The target is an anti-sigma factor antagonist from Bacteria candidate phyla, possibly a single domain of that protein.

Target sequence: MSTQLSIAFGESPDPAVKVVTLTGEMDEISLETLKNQMDPVLNDSAIKAVIFDLQNLSFINSKGIGYLVAVHTHLAKDHRKLLLARAQEAVMDVISLVGLTSIIPHFESPEKAFQGAL

Starting nanobody binder (both chains are numbered sequentially): QVQLQESGGGLVQAGGSLRLSCAASGITISSNNNAWYRQTPGKQRERIAIIFKDGIIHYVDSVKGRFTISRDDAKNTMYLQMNSLIPEDTAVYYCNLIRWRGGKWETFWGRGTQVTVSS

The predicted pose of the binder on its target:
Amino acid sequence: MSTQLSIAFGESPDPAVKVVTLTGEMDEISLETLKNQMDPVLNDSAIKAVIFDLQNLSFINSKGIGYLVAVHTHLAKDHRKLLLARAQEAVMDVISLVGLTSIIPHFESPEKAFQGAL
Amino acid sequence: QVQLQESGGGLVQAGGSLRLSCAASGITISSNNNAWYRQTPGKQRERIAIIFKDGIIHYVDSVKGRFTISRDDAKNTMYLQMNSLIPEDTAVYYCNLIRWRGGKWETFWGRGTQVTVSS
Repeated sequence: MSTQLSIAFGESPDPAVKVVTLTGEMDEISLETLKNQMDPVLNDSAIKAVIFDLQNLSFINSKGIGYLVAVHTHLAKDHRKLLLARAQEAVMDVISLVGLTSIIPHFESPEKAFQGAL
Repeated sequence: QVQLQESGGGLVQAGGSLRLSCAASGITISSNNNAWYRQTPGKQRERIAIIFKDGIIHYVDSVKGRFTISRDDAKNTMYLQMNSLIPEDTAVYYCNLIRWRGGKWETFWGRGTQVTVSS
């Protein structure tokens, strides 16, 4: 199985802002692990914003996009934010084609995404 | 070696004003993001104001319109002007500097200065 996704939880300067680094490929095969690891973060009301750092994400398909929308929708119910950072060209092309950045903002760096989370 | 030193805290009557200063050494304030936090006993530190290196400023609602963050690049110093103080503003105030470097966040804190607002 060539589809692997590594999930790393990083620190940000604010405990209410969680940085999650995604490495590999985001599709229906890898998503179950991601959903399971994200559930505690998404259900923690002290976390007001989540930044997915996509620098090392090489691939995303329609199932991966659907998950990003689901996370956004879940967080938005409590006025919490999902933000994206550093998508590579291939991933950014998919994100742009489906118009995702009109509802989930994308930033050139985690530093800019942190600014957007506030 | 990075050091941040707050000054300007003290006792003030409700409705009064104070100006906090944070002098930095070993790092340039204007090239980084700079913030003020406060903490009351038994509560987590709360970021109340931040000035980003591009000059964009954000305040929490509880201080917006009363507090002003600023910096003086020539003195490498950040300020917090606090007007219309209320007893709920009583806290230890910390200056904070946040730097994204080498793929990592670096966070620097001052030692804090006490602000006490009496009724």

All structures and binding effects below are computed estimates that only experiments could confirm.

The first mutant is D54V, in the binder's CDR2, where the aspartate forms a salt bridge with target K112 and a hydrogen bond with target Q115. With D54V, the binder is predicted to hold the target far less firmly. No reliable binding mode emerges, probably because valine can make neither polar interaction. The starting sequence remains the working design.

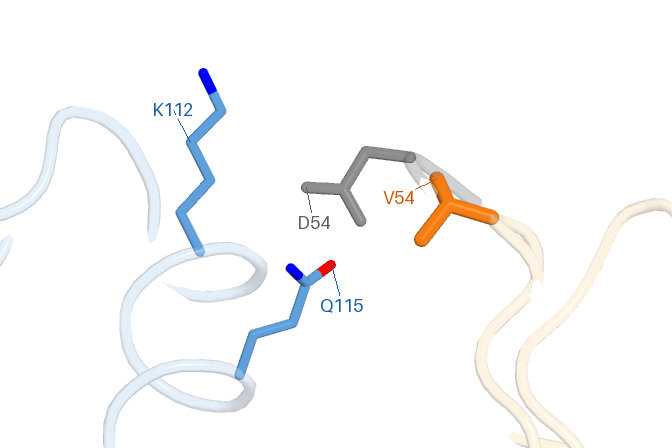
D54V near target K112 and Q115, with the old side chain in gray, the new one in orange and target residues in blue. Each close-up shows one of several predicted models, with close polar atoms joined by dashes; the discussion ignores those that don't recur across predictions.

D54R+T107G replaces the same aspartate together with a CDR3 threonine that only grazes target P13. After D54R+T107G, the predicted affinity is far lower, and the binder cannot be placed with confidence. Arginine would bring a positive charge next to target K112, while glycine may make the loop more flexible, but their effects cannot be separated.

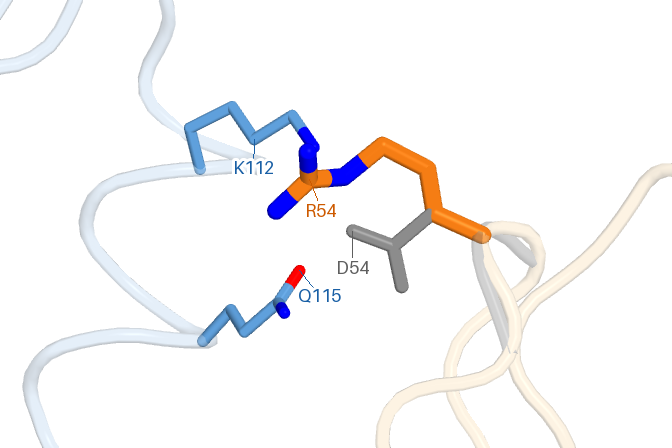
D54R near target K112 and Q115, with the mutant laid onto the earlier pose.

W105R changes a CDR3 tryptophan that rests against target P13, P110, E111 and F114. Following W105R, the modelled complex is much less stable and has no dependable geometry. Although arginine could in principle pair with the glutamate, the two prolines and the phenylalanine probably call for a flat, nonpolar partner.

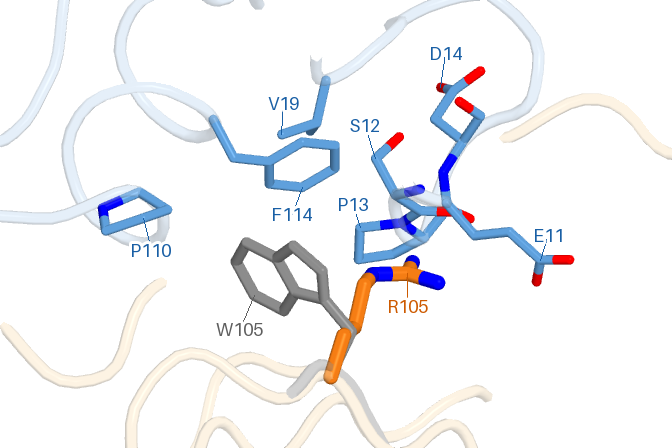
W105R laid onto the earlier pose, with target E11, S12, P13, D14, V19, P110 and F114.

H58I removes a CDR2 histidine that hydrogen-bonds to the backbone of L118, the target's C-terminal residue. With H58I, the binder's predicted hold is essentially unchanged. Isoleucine lies against target L118, so nonpolar contact may compensate for the lost bond. Elsewhere, binder Y37 gains a hydrogen bond to target D14, and binder Q44 and I98 reach target P15 and F114, respectively. The mutation is not kept.

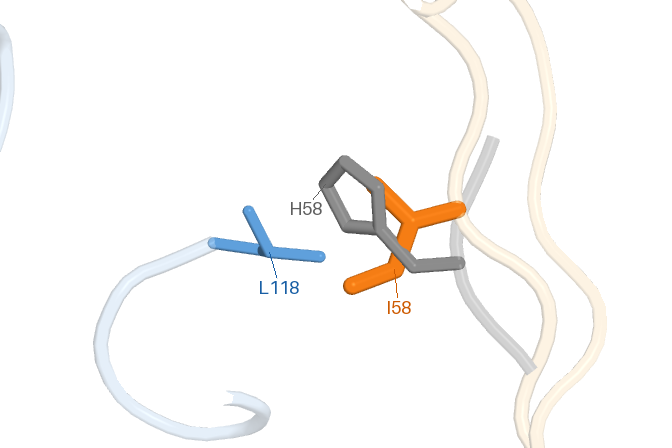
H58I beside target L118.

F52Y adds a hydroxyl to a CDR2 ring that contacts target F114, Q115 and L118. Compared with the working design, this mutant is predicted to bind far worse, and its placement is uncertain. The site may have neither room for the extra oxygen nor a hydrogen-bonding partner to offset its burial.

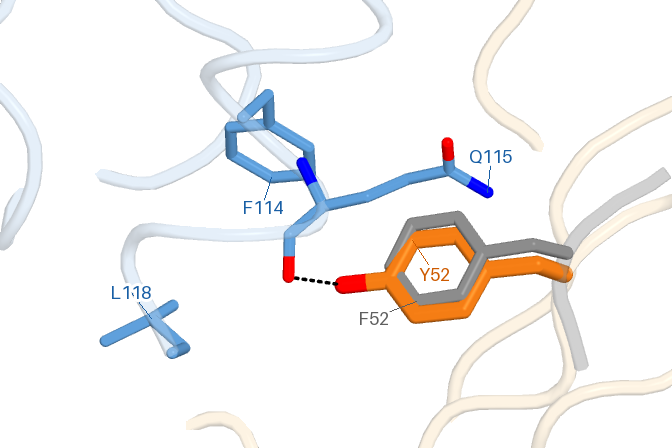
F52Y with target F114, Q115 and L118.

F52M+D54L replaces both that ring and the aspartate that bonds to target K112 and Q115. The computed verdict on the pair is strongly detrimental, with no credible arrangement of the complex. Methionine is nonpolar but lacks a flat face, and leucine offers no polar group, so either could contribute.

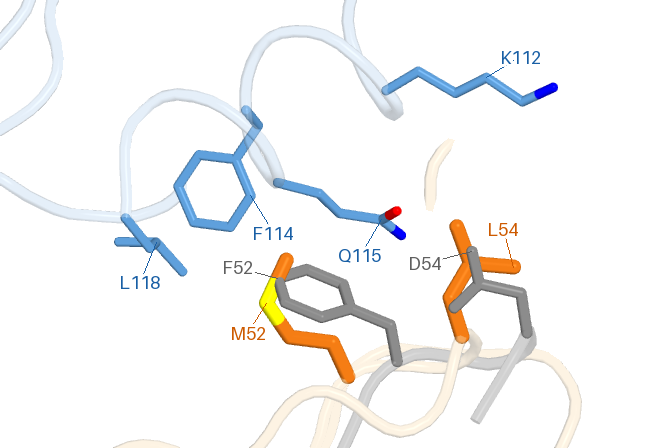
F52M+D54L with target K112, F114, Q115 and L118.

D54L alone again removes the carboxylate facing target K112 and Q115, this time leaving binder F52 intact. With D54L, the binder is expected to grip the target much less firmly, and again no pose is well supported. This mutation is thus sufficient for a large loss, which leaves the cost of F52M unknown. As with valine, a hydrocarbon side chain seems ill suited to these polar neighbors.

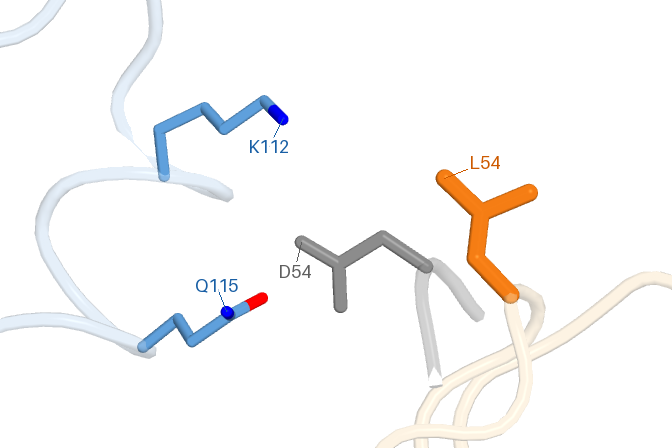
D54L near target K112 and Q115.

H58K returns to the histidine bonded to the backbone of target L118. After H58K, the predicted affinity is higher, and this mutant becomes the working design. Lysine hydrogen-bonds to the backbone of target Q115 while lying against L118, so it may help by combining a donor with the nonpolar contact that isoleucine offered. Binder F52 loses its contact with target F114. Binder Y37 and Q44 engage target D14 and P15, but similar contacts accompanied H58I without a gain.

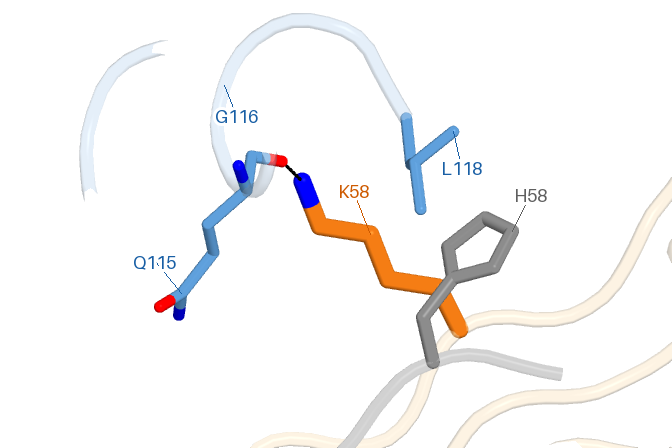
H58K with target Q115, G116 and L118.

F52N+D54R alters the binder phenylalanine, now touching target Q115 and L118, and the aspartate paired with target K112 and Q115. Following F52N+D54R, the complex is predicted to be far less stable, and its structure is unresolved. Loss of the ring and reversal of the charge are both plausible causes. The working design retains F52 and D54.

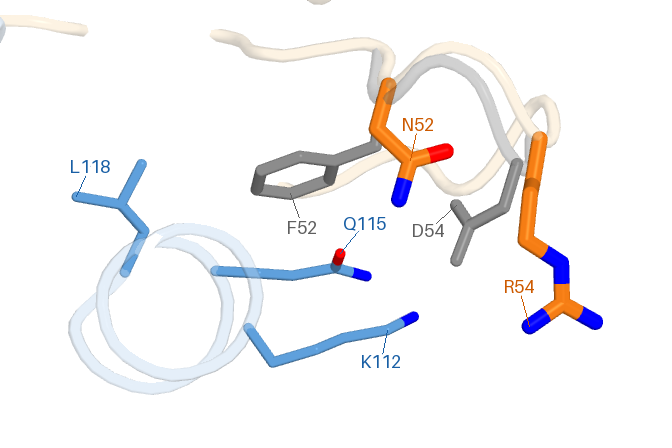
F52N+D54R laid onto the earlier pose, with target K112, Q115 and L118.

W100Y+E106S changes two CDR3 residues, a tryptophan lying on target P110 and E111 and a glutamate with no consistent target contact. With W100Y+E106S, the modelled hold on the target tightens, and both mutations are carried forward. Tyrosine keeps the tryptophan's partners, and serine makes no lasting contact. Binder I50 and F52 now touch target F114 and binder W105 reaches target E11, while binder Q44 leaves target P15. A smaller ring or the removal of a negative charge near an acidic surface might let the binder settle better, but neither mutation can be credited alone.

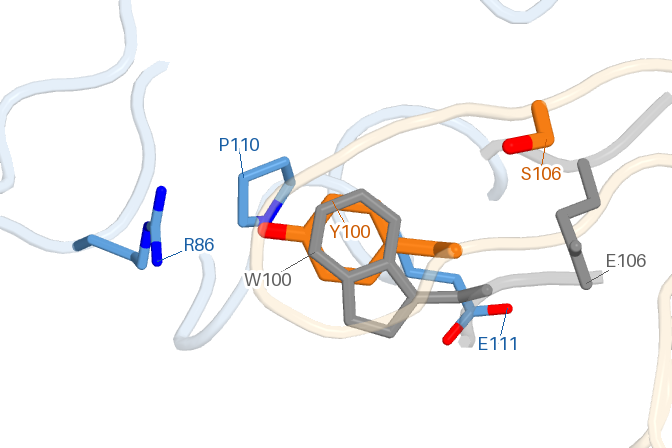
W100Y+E106S with target R86, P110 and E111.

F52Q+I56L changes the CDR2 ring set against target F114, Q115 and L118, along with an isoleucine that brushes Q115. Against the working design, its computed binding is judged far worse, and no trustworthy pose is found. Loss of the phenylalanine is the likelier cause, given its more extensive contacts, although I56L is not tested separately.

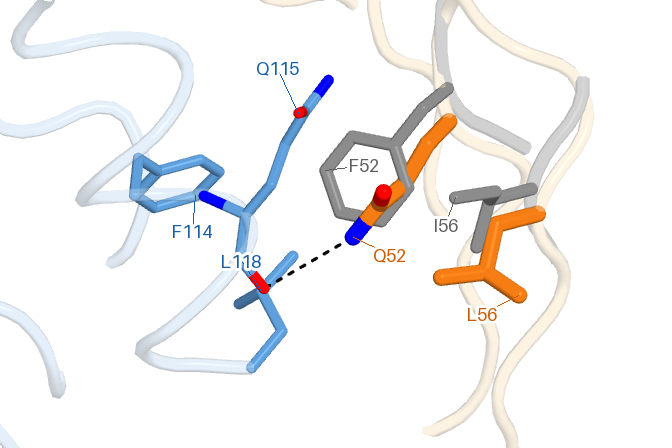
F52Q+I56L with target F114, Q115 and L118.

N33H+I98L changes a CDR1 asparagine hydrogen-bonded to target E111 and a CDR3 isoleucine touching target P13 and F114. The predicted effect is beneficial, and both mutations enter the working design. Histidine preserves the hydrogen bond and also presses against E111, while leucine keeps the isoleucine's partners. Binder Q44 regains target P15, and binder K58 trades its earlier contacts for a hydrogen bond to the backbone of target L118. Fuller coverage of E111 or a better nonpolar fit could each account for the gain.

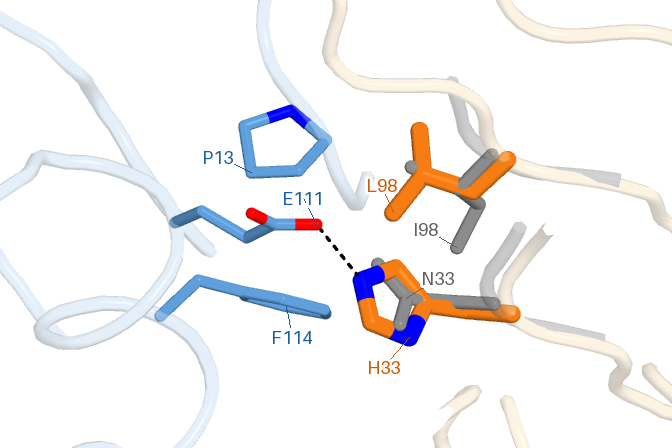
N33H+I98L with target P13, E111 and F114.

W105F shrinks the CDR3 aromatic that contacts target E11, P13, P110, E111 and F114. With W105F, the binder is predicted to hold the target more firmly, and the mutation is adopted. Phenylalanine gives up F114, reaches target V19 and keeps the other contacts. Taken with W105R, this suggests that the site needs a nonpolar ring and accommodates the smaller one better.

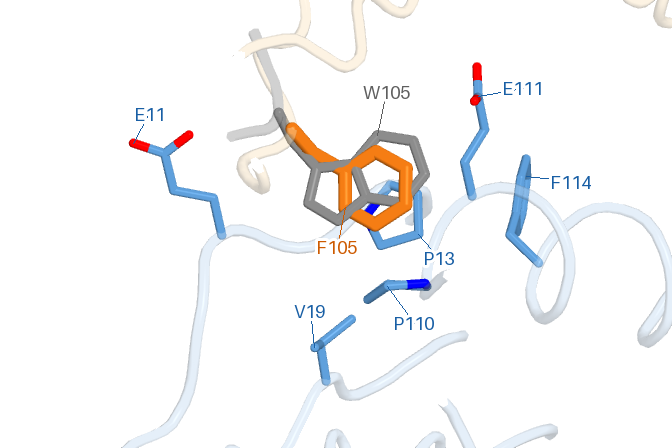
W105F with target E11, P13, V19, P110, E111 and F114.

Y100W restores tryptophan in place of the binder tyrosine on target P110 and E111. After Y100W, the computed affinity is about the same, so tyrosine stays. Tryptophan keeps both partners and adds target R86 without evident benefit. Either ring appears adequate in this background, which cautions against attributing the earlier W100Y+E106S gain to tyrosine.

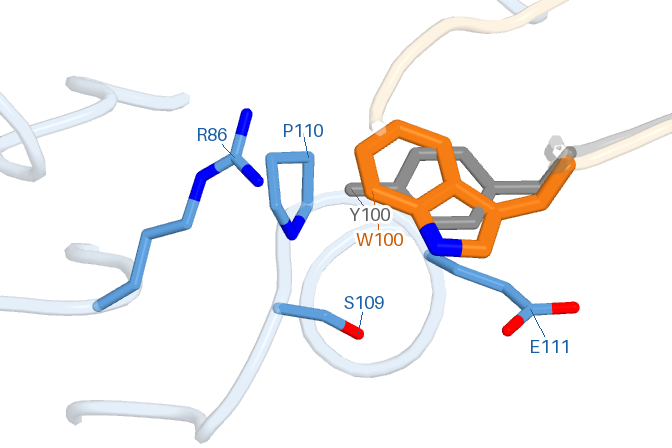
Y100W with target R86, S109, P110 and E111.

G103D adds a side chain to a CDR3 glycine that makes only glancing contact with target R86. Following G103D, the modelled complex is about equally stable, and glycine is retained. Aspartate lies against R86 and forms a salt bridge with it. At the edge of the interface, that attraction may be offset by the cost of shedding water or restricting the loop.

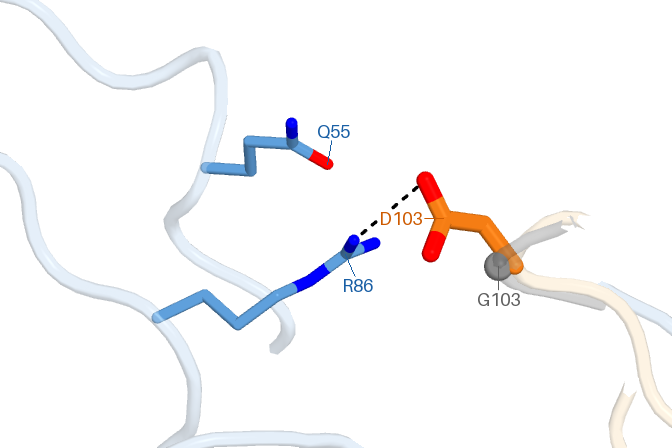
G103D with target Q55 and R86.

L98M+Y100R replaces the CDR3 leucine on target P13 and F114 and the tyrosine on target P110 and E111. With L98M+Y100R, the predicted hold loosens greatly, and the binder moves to a different site. There, methionine touches target D39, P40 and N43, while arginine forms salt bridges with target E32 and D39, hydrogen-bonds to N36 and contacts K35. These interactions probably reflect a poorer alternative once the original nonpolar fit is disturbed. The pair is not adopted, and neither mutation is isolated.

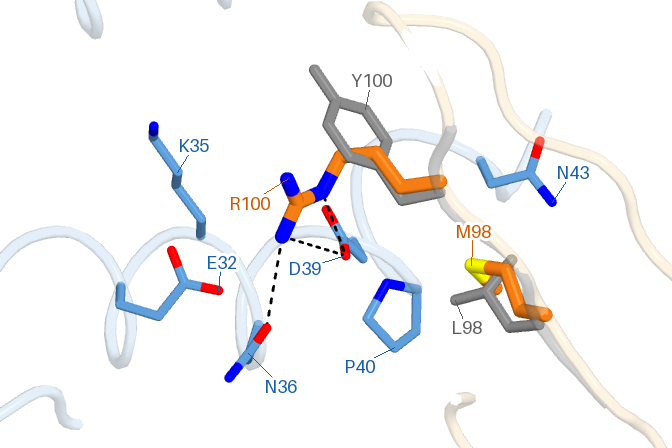
L98M+Y100R with target E32, K35, N36, D39, P40 and N43, with the old binder laid onto the new pose.

S106R changes a CDR3 serine that now just skims target E11. Relative to the working design, its predicted binding is judged roughly equivalent, so serine stays. Arginine also only skims E11 and forms no salt bridge, suggesting that this side chain contributes little directly.

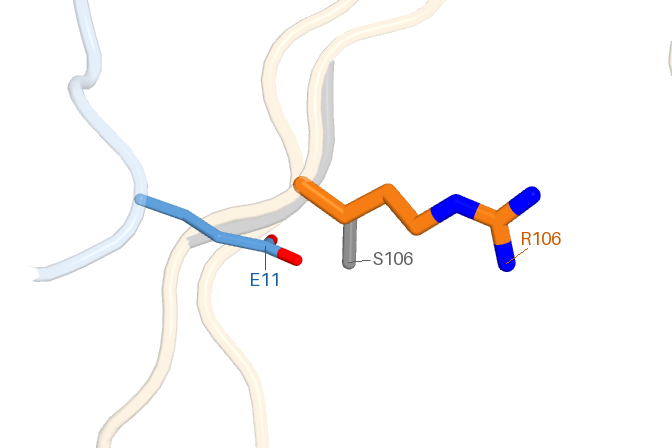
S106R near target E11.

The best design overall carries N33H+H58K+I98L+W100Y+W105F+E106S. It is predicted to bind far better than the starting nanobody, through a confidently modelled interface.

Final sequence: QVQLQESGGGLVQAGGSLRLSCAASGITISSNHNAWYRQTPGKQRERIAIIFKDGIIKYVDSVKGRFTISRDDAKNTMYLQMNSLIPEDTAVYYCNLLRYRGGKFSTFWGRGTQVTVSS

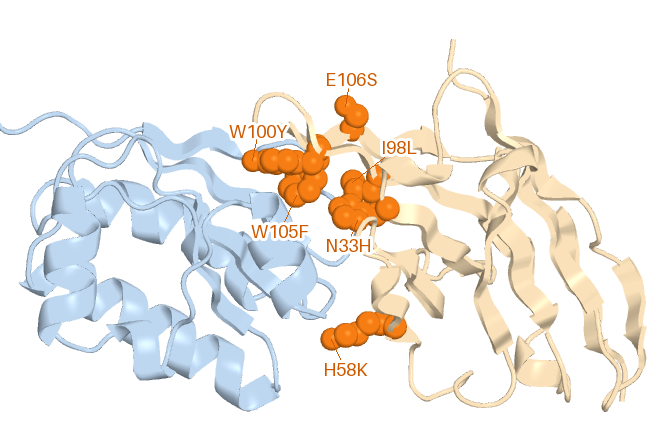
The final complex, with the target in pale blue, the binder in pale orange and side chains that differ from the start as orange spheres.

The predictions favor a binder that covers the target's C-terminal helix and tail, from P110 to L118, together with the E11–P15 loop. Nonpolar side chains form the center. Binder F52 and I50 cover target F114 and L118, binder L98 lies between target P13 and F114, and binder F105 fits against target P13, V19 and P110. Phenylalanine is the preferred residue among those tried at binder positions 52 and 105, while position 100 accepts tyrosine or tryptophan over target P110 and E111.

Around this center, the models favor matched polar groups. Binder H33 and K53 engage target E111, framework Y37 and R47 engage target D14, and binder K58 donates a hydrogen bond to the target's C-terminal backbone. Aspartate is favored at binder position 54, where the final model retains the hydrogen bond to target Q115 but not the initial salt bridge with K112.

The changes to avoid, on these predictions, are nonpolar residues at binder position 54, even an added hydroxyl on F52, and arginine at 105. Arginine at 54 or 100 is also suspect, although each appears only alongside another mutation. Added peripheral charges at binder positions 103 and 106 bring no predicted advantage, even where a salt bridge forms.